# Changing an antibody against nitrogen regulatory protein P-II

The binder covers a surface of Mycobacterium tuberculosis nitrogen regulatory protein P-II where a helix meets neighbouring strands and loops. Hydrophobic side chains lie among acidic and basic ones here.

Target sequence: MKLITAIVKPFTLDDVKTSLEDAGVLGMTVSEIQGYGRQKGHTEVYRGAEYSVDFVPKVRIEVVVDDSIVDKVVDSIVRAARTGKIGDGKVWVSPVDTIVRVRTGERGHDAL

Starting antibody Fv: VH: EVTLKESGPALVKPTQTLTLTCTFSGFSLNELLVSVGWIRQPPGKALEWLANISHSDTKYYNPSLKNRLTISKDTSKNQVVLTMTNMDPVDTATYYCARTYLAIDDVWGQGTMVTVSS VL: DIQMTQSPSSLSASVGDRVTITCLASEDISDYLAWYQQKPGKAPKLLIYAASKLQSGVPSRFSGSGSGTDYTLTISSLQPEDFATYYCQQRYRYPATFGGGTKVEIK

Predicted structure:
């Protein structure tokens, strides 16, 4: 089992979702994040409070998949999210030692 | 269908506080990646962004107005409220609320005209 | 703040003409750009998002292009219902900012 994590531009999310569905991935989690990288940004401090004006809106996508389809899924995300311009994001893969479906207690592949 | 509607006073005197309510339907501020923003437009002039509030209660304000603006939400009523203090005739404008989804203002309310005069 | 410089401020064209409106950002906004149409007395309507993606229900004669700091809205064959003011908007960095608008008049 592997966890695939992707950081992408918000407006590519629908294309990524469609590409993942076409690759047989039915479950994913999505969160709104703020990113800093090659895109410029800075932080301002006013009256002792920090105002972040430097971060750019991004979306984080997380999916757990079987090892046999990891490369296919990574390729699907990258193709759907690519604009060819700065700030397209990154995709990385992490091992998942244990997965359990909360409702039923099913483990491993049966938890998917 | 997603809709938004602005309500509040049409006439405000200088120095008074403006309170506008955005009532929306067809979506909830409990949904991920959704926020509601306020944009104004003086008669015959360009659009100016004022503030946004996210599903997580994160608030963003235009720095040029930040000490005059307060944005809040009541998710159970599908409402977002904008308060703007110390109104001046230059603040006369049509005020819009809009849904912001994936960094895009994809649905706008019809707007409400606010006139600031003595 | 990211300044959005829109040109021309107004134009007149005939039905069937190709119309091009430009929007220049003061820094790279990496396709975090939307185009809106606003008819008199009405709210803005989203036409194009992500610089080049057509919003659902918008006629295919509208298209967006560009990258980095330079963005363009094109109407390939102007129709009578396209009389409106057009605005670009960036949401790359707060504060979100709009261009000054382009008023399109039909001859």

Binder residues are marked heavy or light, and all others belong to the target. Numbering is sequential along each chain, not by an antibody scheme. Structures and outcomes alike come from comparing computed models, not from measurements. Each candidate is built on the best design so far, called the template.

## Heavy N30S/E31K/L33F/A103G

Heavy L33 rests against target V30 and E32, and heavy A103 against P10, while heavy N30 and E31 make no lasting contact. Assessed against the target, this candidate shows essentially no change in predicted affinity.

Heavy F33 additionally reaches L13, S31 and V59, but the glycine lets go of P10. The two effects may cancel, and the template stays.

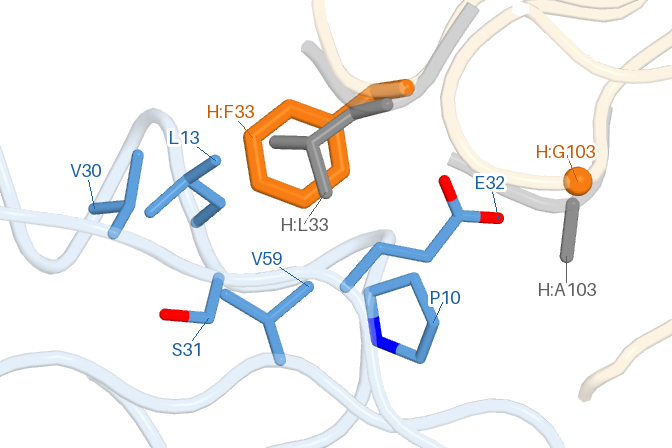
Heavy L33F/A103G near target P10, L13, V30 and E32, with old side chains gray, new ones orange and target residues blue. Only one of the repeated predictions is pictured each time, with dashes for its possible hydrogen bonds; some don't hold up in repeat predictions, and the text doesn't count them.

## Heavy L32M/L33F/S54N/A103Y

Heavy L33 and A103 change again, along with heavy L32, which grazes V30, and heavy S54, which has no steady partner. Set against the template, the candidate is indistinguishable in predicted binding and is not kept.

The phenylalanine spreads as before, and heavy Y103 lies against P10 and P57 while hydrogen-bonding to E32. Light S30 loses a hydrogen bond to K9, possibly offsetting these additions.

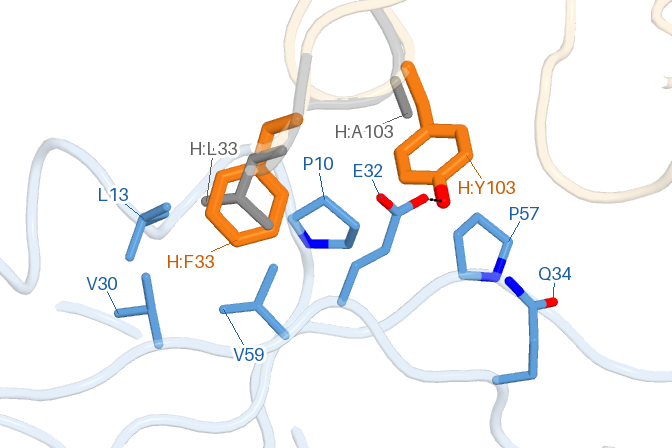
Heavy L33F/A103Y with target P10, L13, E32 and P57.

## Heavy N30S/A103Y and light S52D/Y92I

Heavy A103 touches P10 and light Y92 touches V56, whereas heavy N30 and light S52 lack steady contacts. With these changes included, the binder is expected to outbind the template, and all four carry forward.

The pose shifts. Heavy Y103 meets P10 and P57 and hydrogen-bonds to E32, light I92 keeps V56, and light D52 grazes K85. Heavy Y101 also gains a hydrogen bond to D14. Tyrosine plausibly suits heavy position 103, offering a ring to the prolines and a hydroxyl to the acid. However, the previous candidate has it too, so credit belongs to the combination.

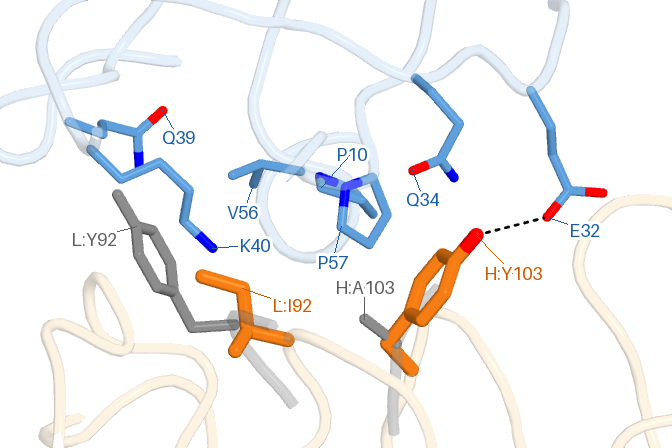
Heavy A103Y and light Y92I with target P10, E32, V56 and P57.

## Heavy L33F/H55Y/Y103A and light I92Y

Heavy L33 now contacts E32 and V59, heavy H55 grazes E32, heavy Y103 spans the prolines and E32, and light I92 meets V56. The changes render the binder less potent in the prediction and are dropped.

Heavy F33 makes its broad contact, heavy Y55 only grazes E32, and light Y92 keeps V56. Heavy A103 scarcely reaches P57, so losing the tyrosine is a likely cost.

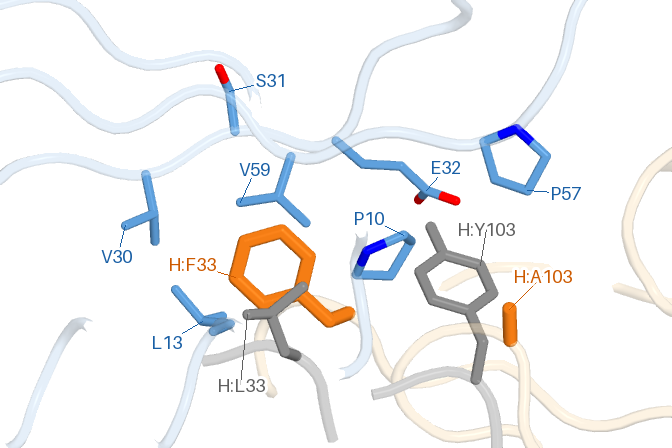
Heavy L33F/Y103A with target P10, E32, P57 and V59.

## Heavy S54N

Heavy S54, in CDR-H2, has no stable target contact. If asparagine replaces it, binding is predicted to improve slightly, and the change joins the template.

The asparagine has no stable partner either, so contacts do not explain the gain.

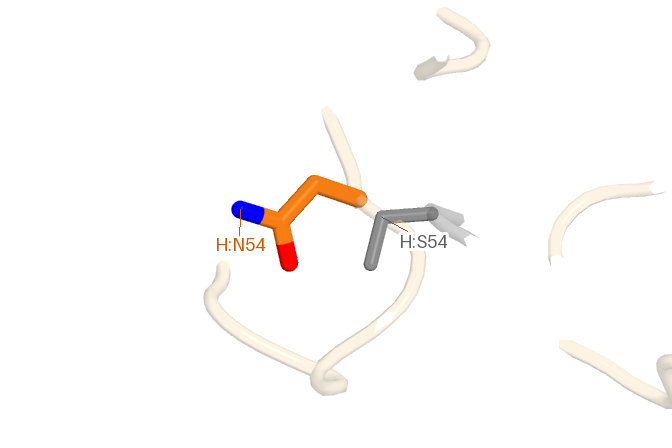
Heavy S54N, with no target residue near enough to draw.

## Heavy L32M/L33F/T100I/D105I

Heavy L32 lies against V30 and heavy L33 against E32 and V59, while heavy T100 and D105 have no steady partners. Assessed against the target, the candidate shows a predicted loss in affinity and is discarded.

Heavy F33 adds L13 and V30, but the methionine only skims the strand. Heavy Y101 loses its packing against D14, and heavy L102 leaves F11 and L13. The flanking isoleucines may reshape that stretch of CDR-H3.

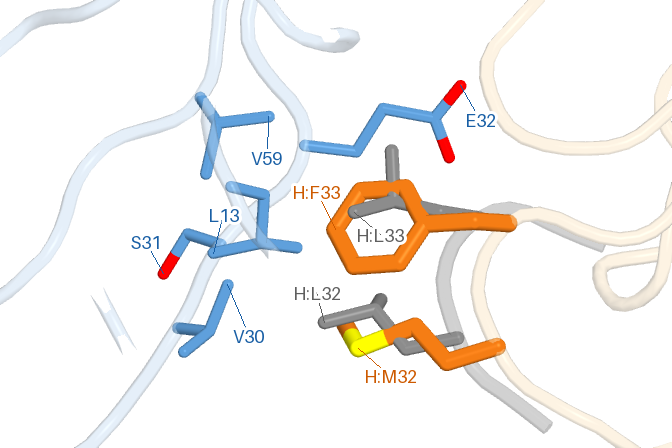
Heavy L32M/L33F with target L13, V30, S31, E32 and V59.

## Heavy D105I

Heavy D105, without a lasting target contact, now changes alone. Set against the template, the candidate is slightly inferior in modelled binding, so the aspartate stays.

The isoleucine finds no partner, while heavy Y103 loses packing against E32, light Y32 leaves V56, and light G66 loses its backbone hydrogen bond to K85. The effect is probably indirect.

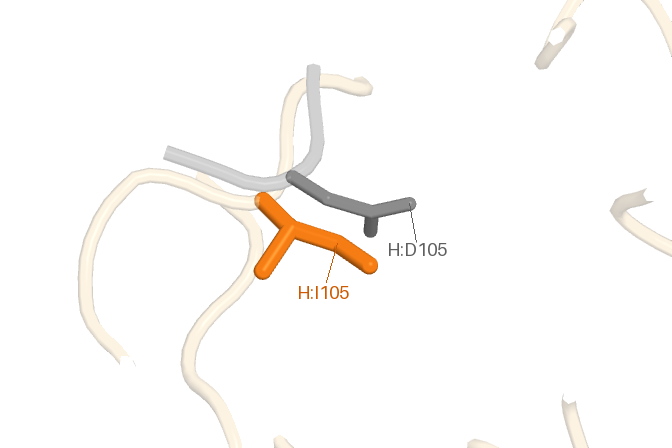
Heavy D105I, with no target residue close enough to show.

## Heavy H55Y/Y103V and light S30D/I92Y

Heavy H55 brushes E32, heavy Y103 holds E32 and the prolines, light S30 brushes K9 and F11, and light I92 contacts V56. As long as this set is included, the binder is expected to underperform the template, which stands.

Light D30 forms a salt bridge with K9 and light Y92 retains V56, but heavy Y55 has no steady contact. Valine keeps both prolines yet cannot hydrogen-bond to E32, suggesting that hydrophobic contact alone is insufficient there.

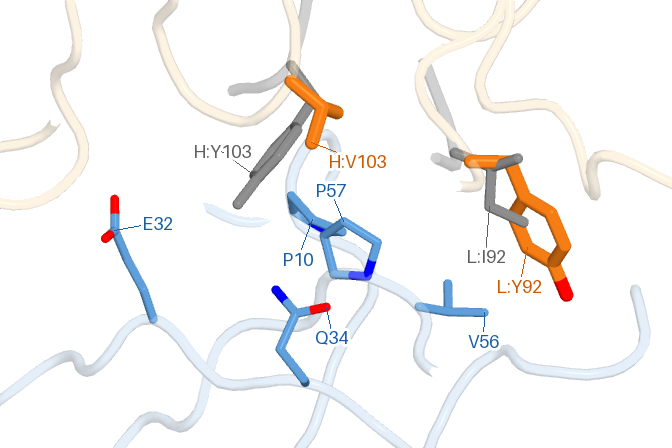
Heavy Y103V and light I92Y with target P10, E32, V56 and P57.

## Heavy H55Y/Y103G and light R91Y/I92Y

Heavy H55, heavy Y103 and light I92 have the contacts just described, and light R91 has no steady one. The changes render the binder far less potent by computation and are left behind.

The model cannot place this binder reliably, so no new contacts can be read. Glycine removes the side chain and may loosen CDR-H3, but that is conjecture.

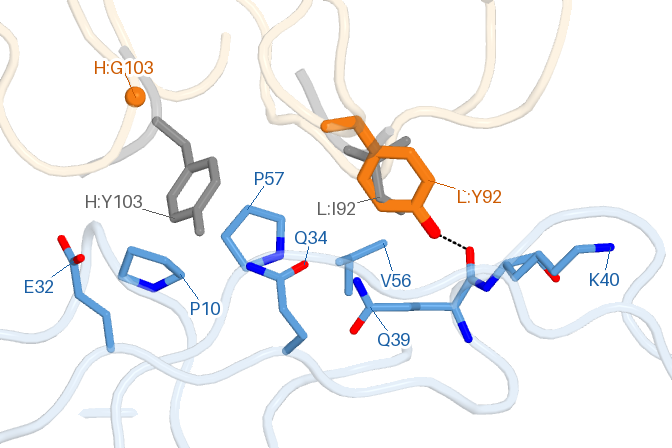
Heavy Y103G and light I92Y with target P10, E32, V56 and P57.

## Heavy L102F/Y103V and light R91L/R93N

Heavy L102 sits against P10, F11 and L13, beside heavy Y103 on the prolines and E32. Light R93 skims D54, F55 and V56, and light R91 has no partner. If these changes are introduced, binding is predicted to weaken, so none is kept.

Heavy F102 adds D14, while light L91 and N93 make only glancing contacts. Valine again lacks the bond to E32, and heavy Y101 loses D14, perhaps crowded out by the phenylalanine.

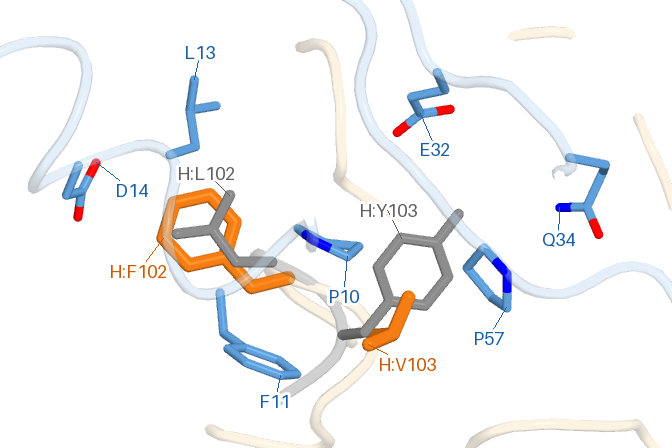
Heavy L102F/Y103V with target P10, F11, L13, D14 and E32.

## Heavy L33F/N54S/Y103S and light I92Y

Heavy L33 touches E32 and V59, heavy Y103 the prolines and E32, and light I92 V56, while heavy N54 has no stable partner. Assessed against the target, this candidate shows a large predicted loss in affinity and is set aside.

Heavy F33 spreads widely and light Y92 adds Q39, but heavy S103 hardly reaches the prolines and heavy Y101 loses D14. Weakened CDR-H3 contacts probably combine with undoing the small benefit of heavy N54.

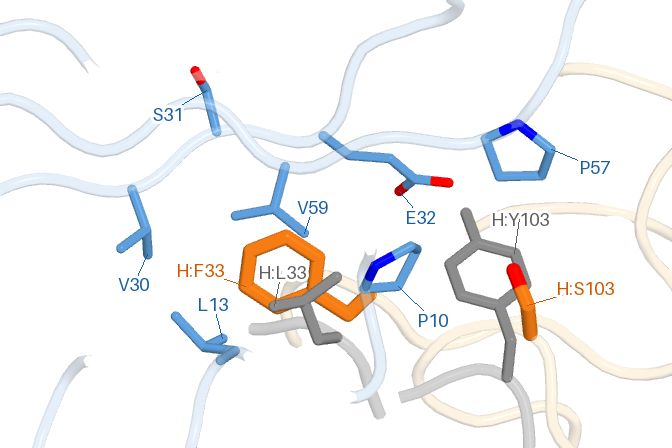
Heavy L33F/Y103S with target P10, L13, E32 and P57.

## Light D52A

Light D52, in CDR-L2, only grazes K85. Set against the template, the candidate is about equal in computed binding, and the aspartate remains.

Alanine makes no steady contact, suggesting that the charge contributes little in this pose.

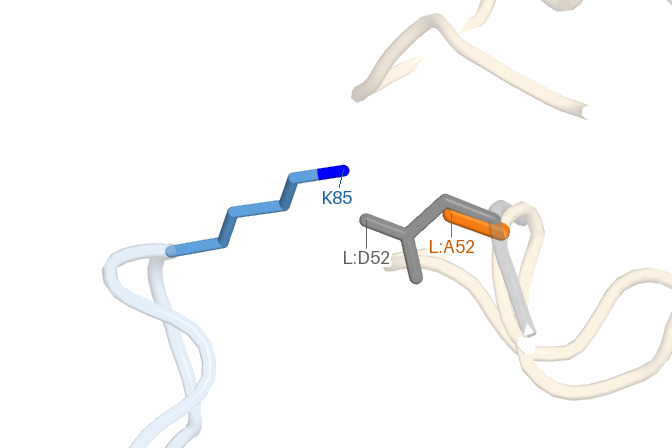
Light D52A with target K85.

## Heavy L33F/Y103S and light S30D/I92Y

Light S30 brushes K9 and F11, and light I92 meets V56. Heavy L33 and Y103 share E32, also touching V59 and the prolines respectively. With this set included, the binder is expected to underperform, so the template holds.

Light D30 gains a salt bridge to K9 and hydrogen bonds to Q39 and the G87 backbone. Light Y92 also bonds to Q39, and heavy F33 covers its usual patch. These additions apparently cannot make up for a serine that hardly reaches the prolines.

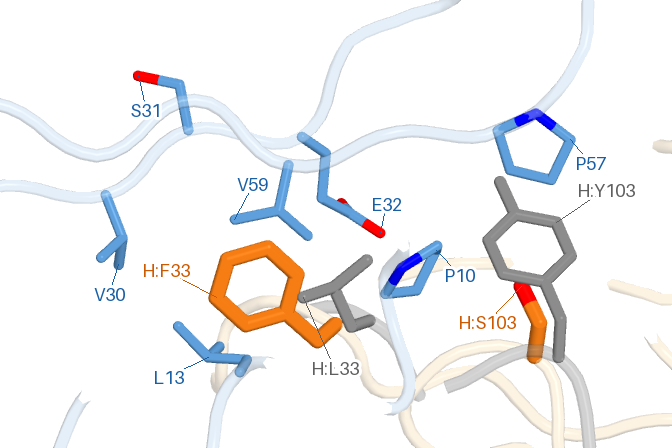
Heavy L33F/Y103S with target P10, V30, E32 and P57.

## Heavy L33F/Y103I and light R91L/I92Y

Heavy L33, heavy Y103 and light I92 start from those same contacts, and light R91 from none that lasts. The changes render the binder less potent in the model and are not adopted.

Heavy F33 and light Y92 broaden their contacts, and light L91 grazes P57. Heavy I103, like valine, covers the prolines but offers E32 no hydrogen bond, a plausible part of the loss.

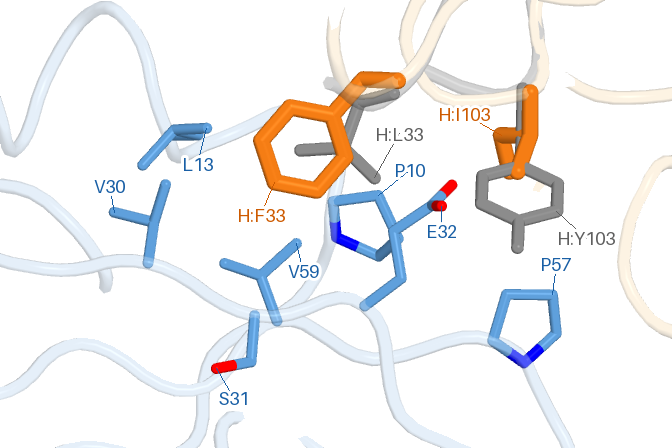
Heavy L33F/Y103I with target P10, E32, P57 and V59.

## Heavy L33F/H55Y/D105I and light R91L

Heavy L33 contacts E32 and V59, heavy H55 brushes E32, and heavy D105 and light R91 lack steady partners. If these changes are introduced, binding is predicted to improve, and all four are kept.

The pose shifts. Heavy F33 covers L13, V30, S31, E32 and V59, and heavy Y55 hydrogen-bonds to E32. Light D52 forms a salt bridge with K85 and light K53 settles against F11, while heavy I105 and light L91 find no partners. The new rings may pay off with heavy Y103 retained, though no single change can be credited.

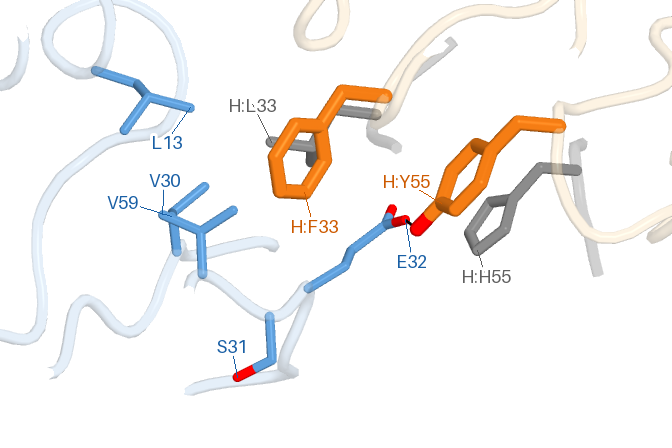
Heavy L33F/H55Y with target L13, V30, S31, E32 and V59.

## The resulting design

This last candidate is the best overall, predicted to bind far better than the start, with moderate confidence in its modelled interface. It carries heavy N30S/L33F/S54N/H55Y/A103Y/D105I and light S52D/R91L/Y92I.

Final sequence: VH: EVTLKESGPALVKPTQTLTLTCTFSGFSLSELFVSVGWIRQPPGKALEWLANINYSDTKYYNPSLKNRLTISKDTSKNQVVLTMTNMDPVDTATYYCARTYLYIIDVWGQGTMVTVSS VL: DIQMTQSPSSLSASVGDRVTITCLASEDISDYLAWYQQKPGKAPKLLIYAADKLQSGVPSRFSGSGSGTDYTLTISSLQPEDFATYYCQQLIRYPATFGGGTKVEIK

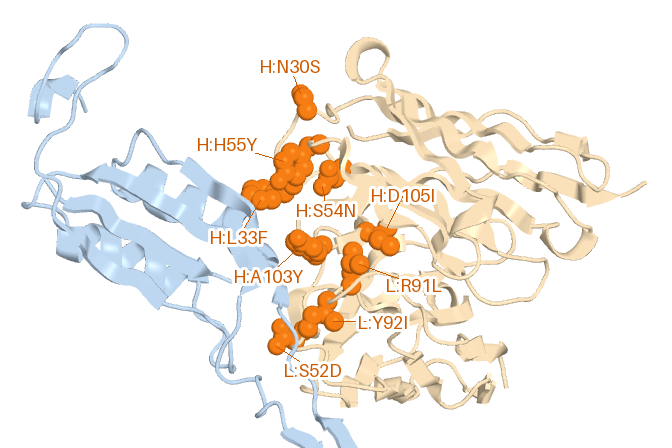
The final complex, with the target pale blue, the binder pale orange and side chains that differ from the start as orange spheres.

## What this target wants

The predictions favor hydrophobic cover over P10, F11, L13, V56 and P57, supplied by heavy L102 and Y103 and light Y32 and I92, with heavy F33 extending onto the strands. They also favor tyrosine hydrogen bonds to the target's acids, from heavy Y55 and Y103 to E32 and from heavy Y101 to D14. Complementary charges complete the modelled interface: light D31 and D52 face K85, and light R93 faces D54. Asparagine is slightly preferred to serine at heavy position 54.

The predictions argue most against small or purely aliphatic replacements for heavy Y103. Every candidate that removes it fares worse, although each has other changes, usually including light I92Y. Extra contacts at K9 or Q39 do not rescue those candidates. Heavy L33F, H55Y and D105I and light R91L are favored only as a group, with heavy Y103 in place.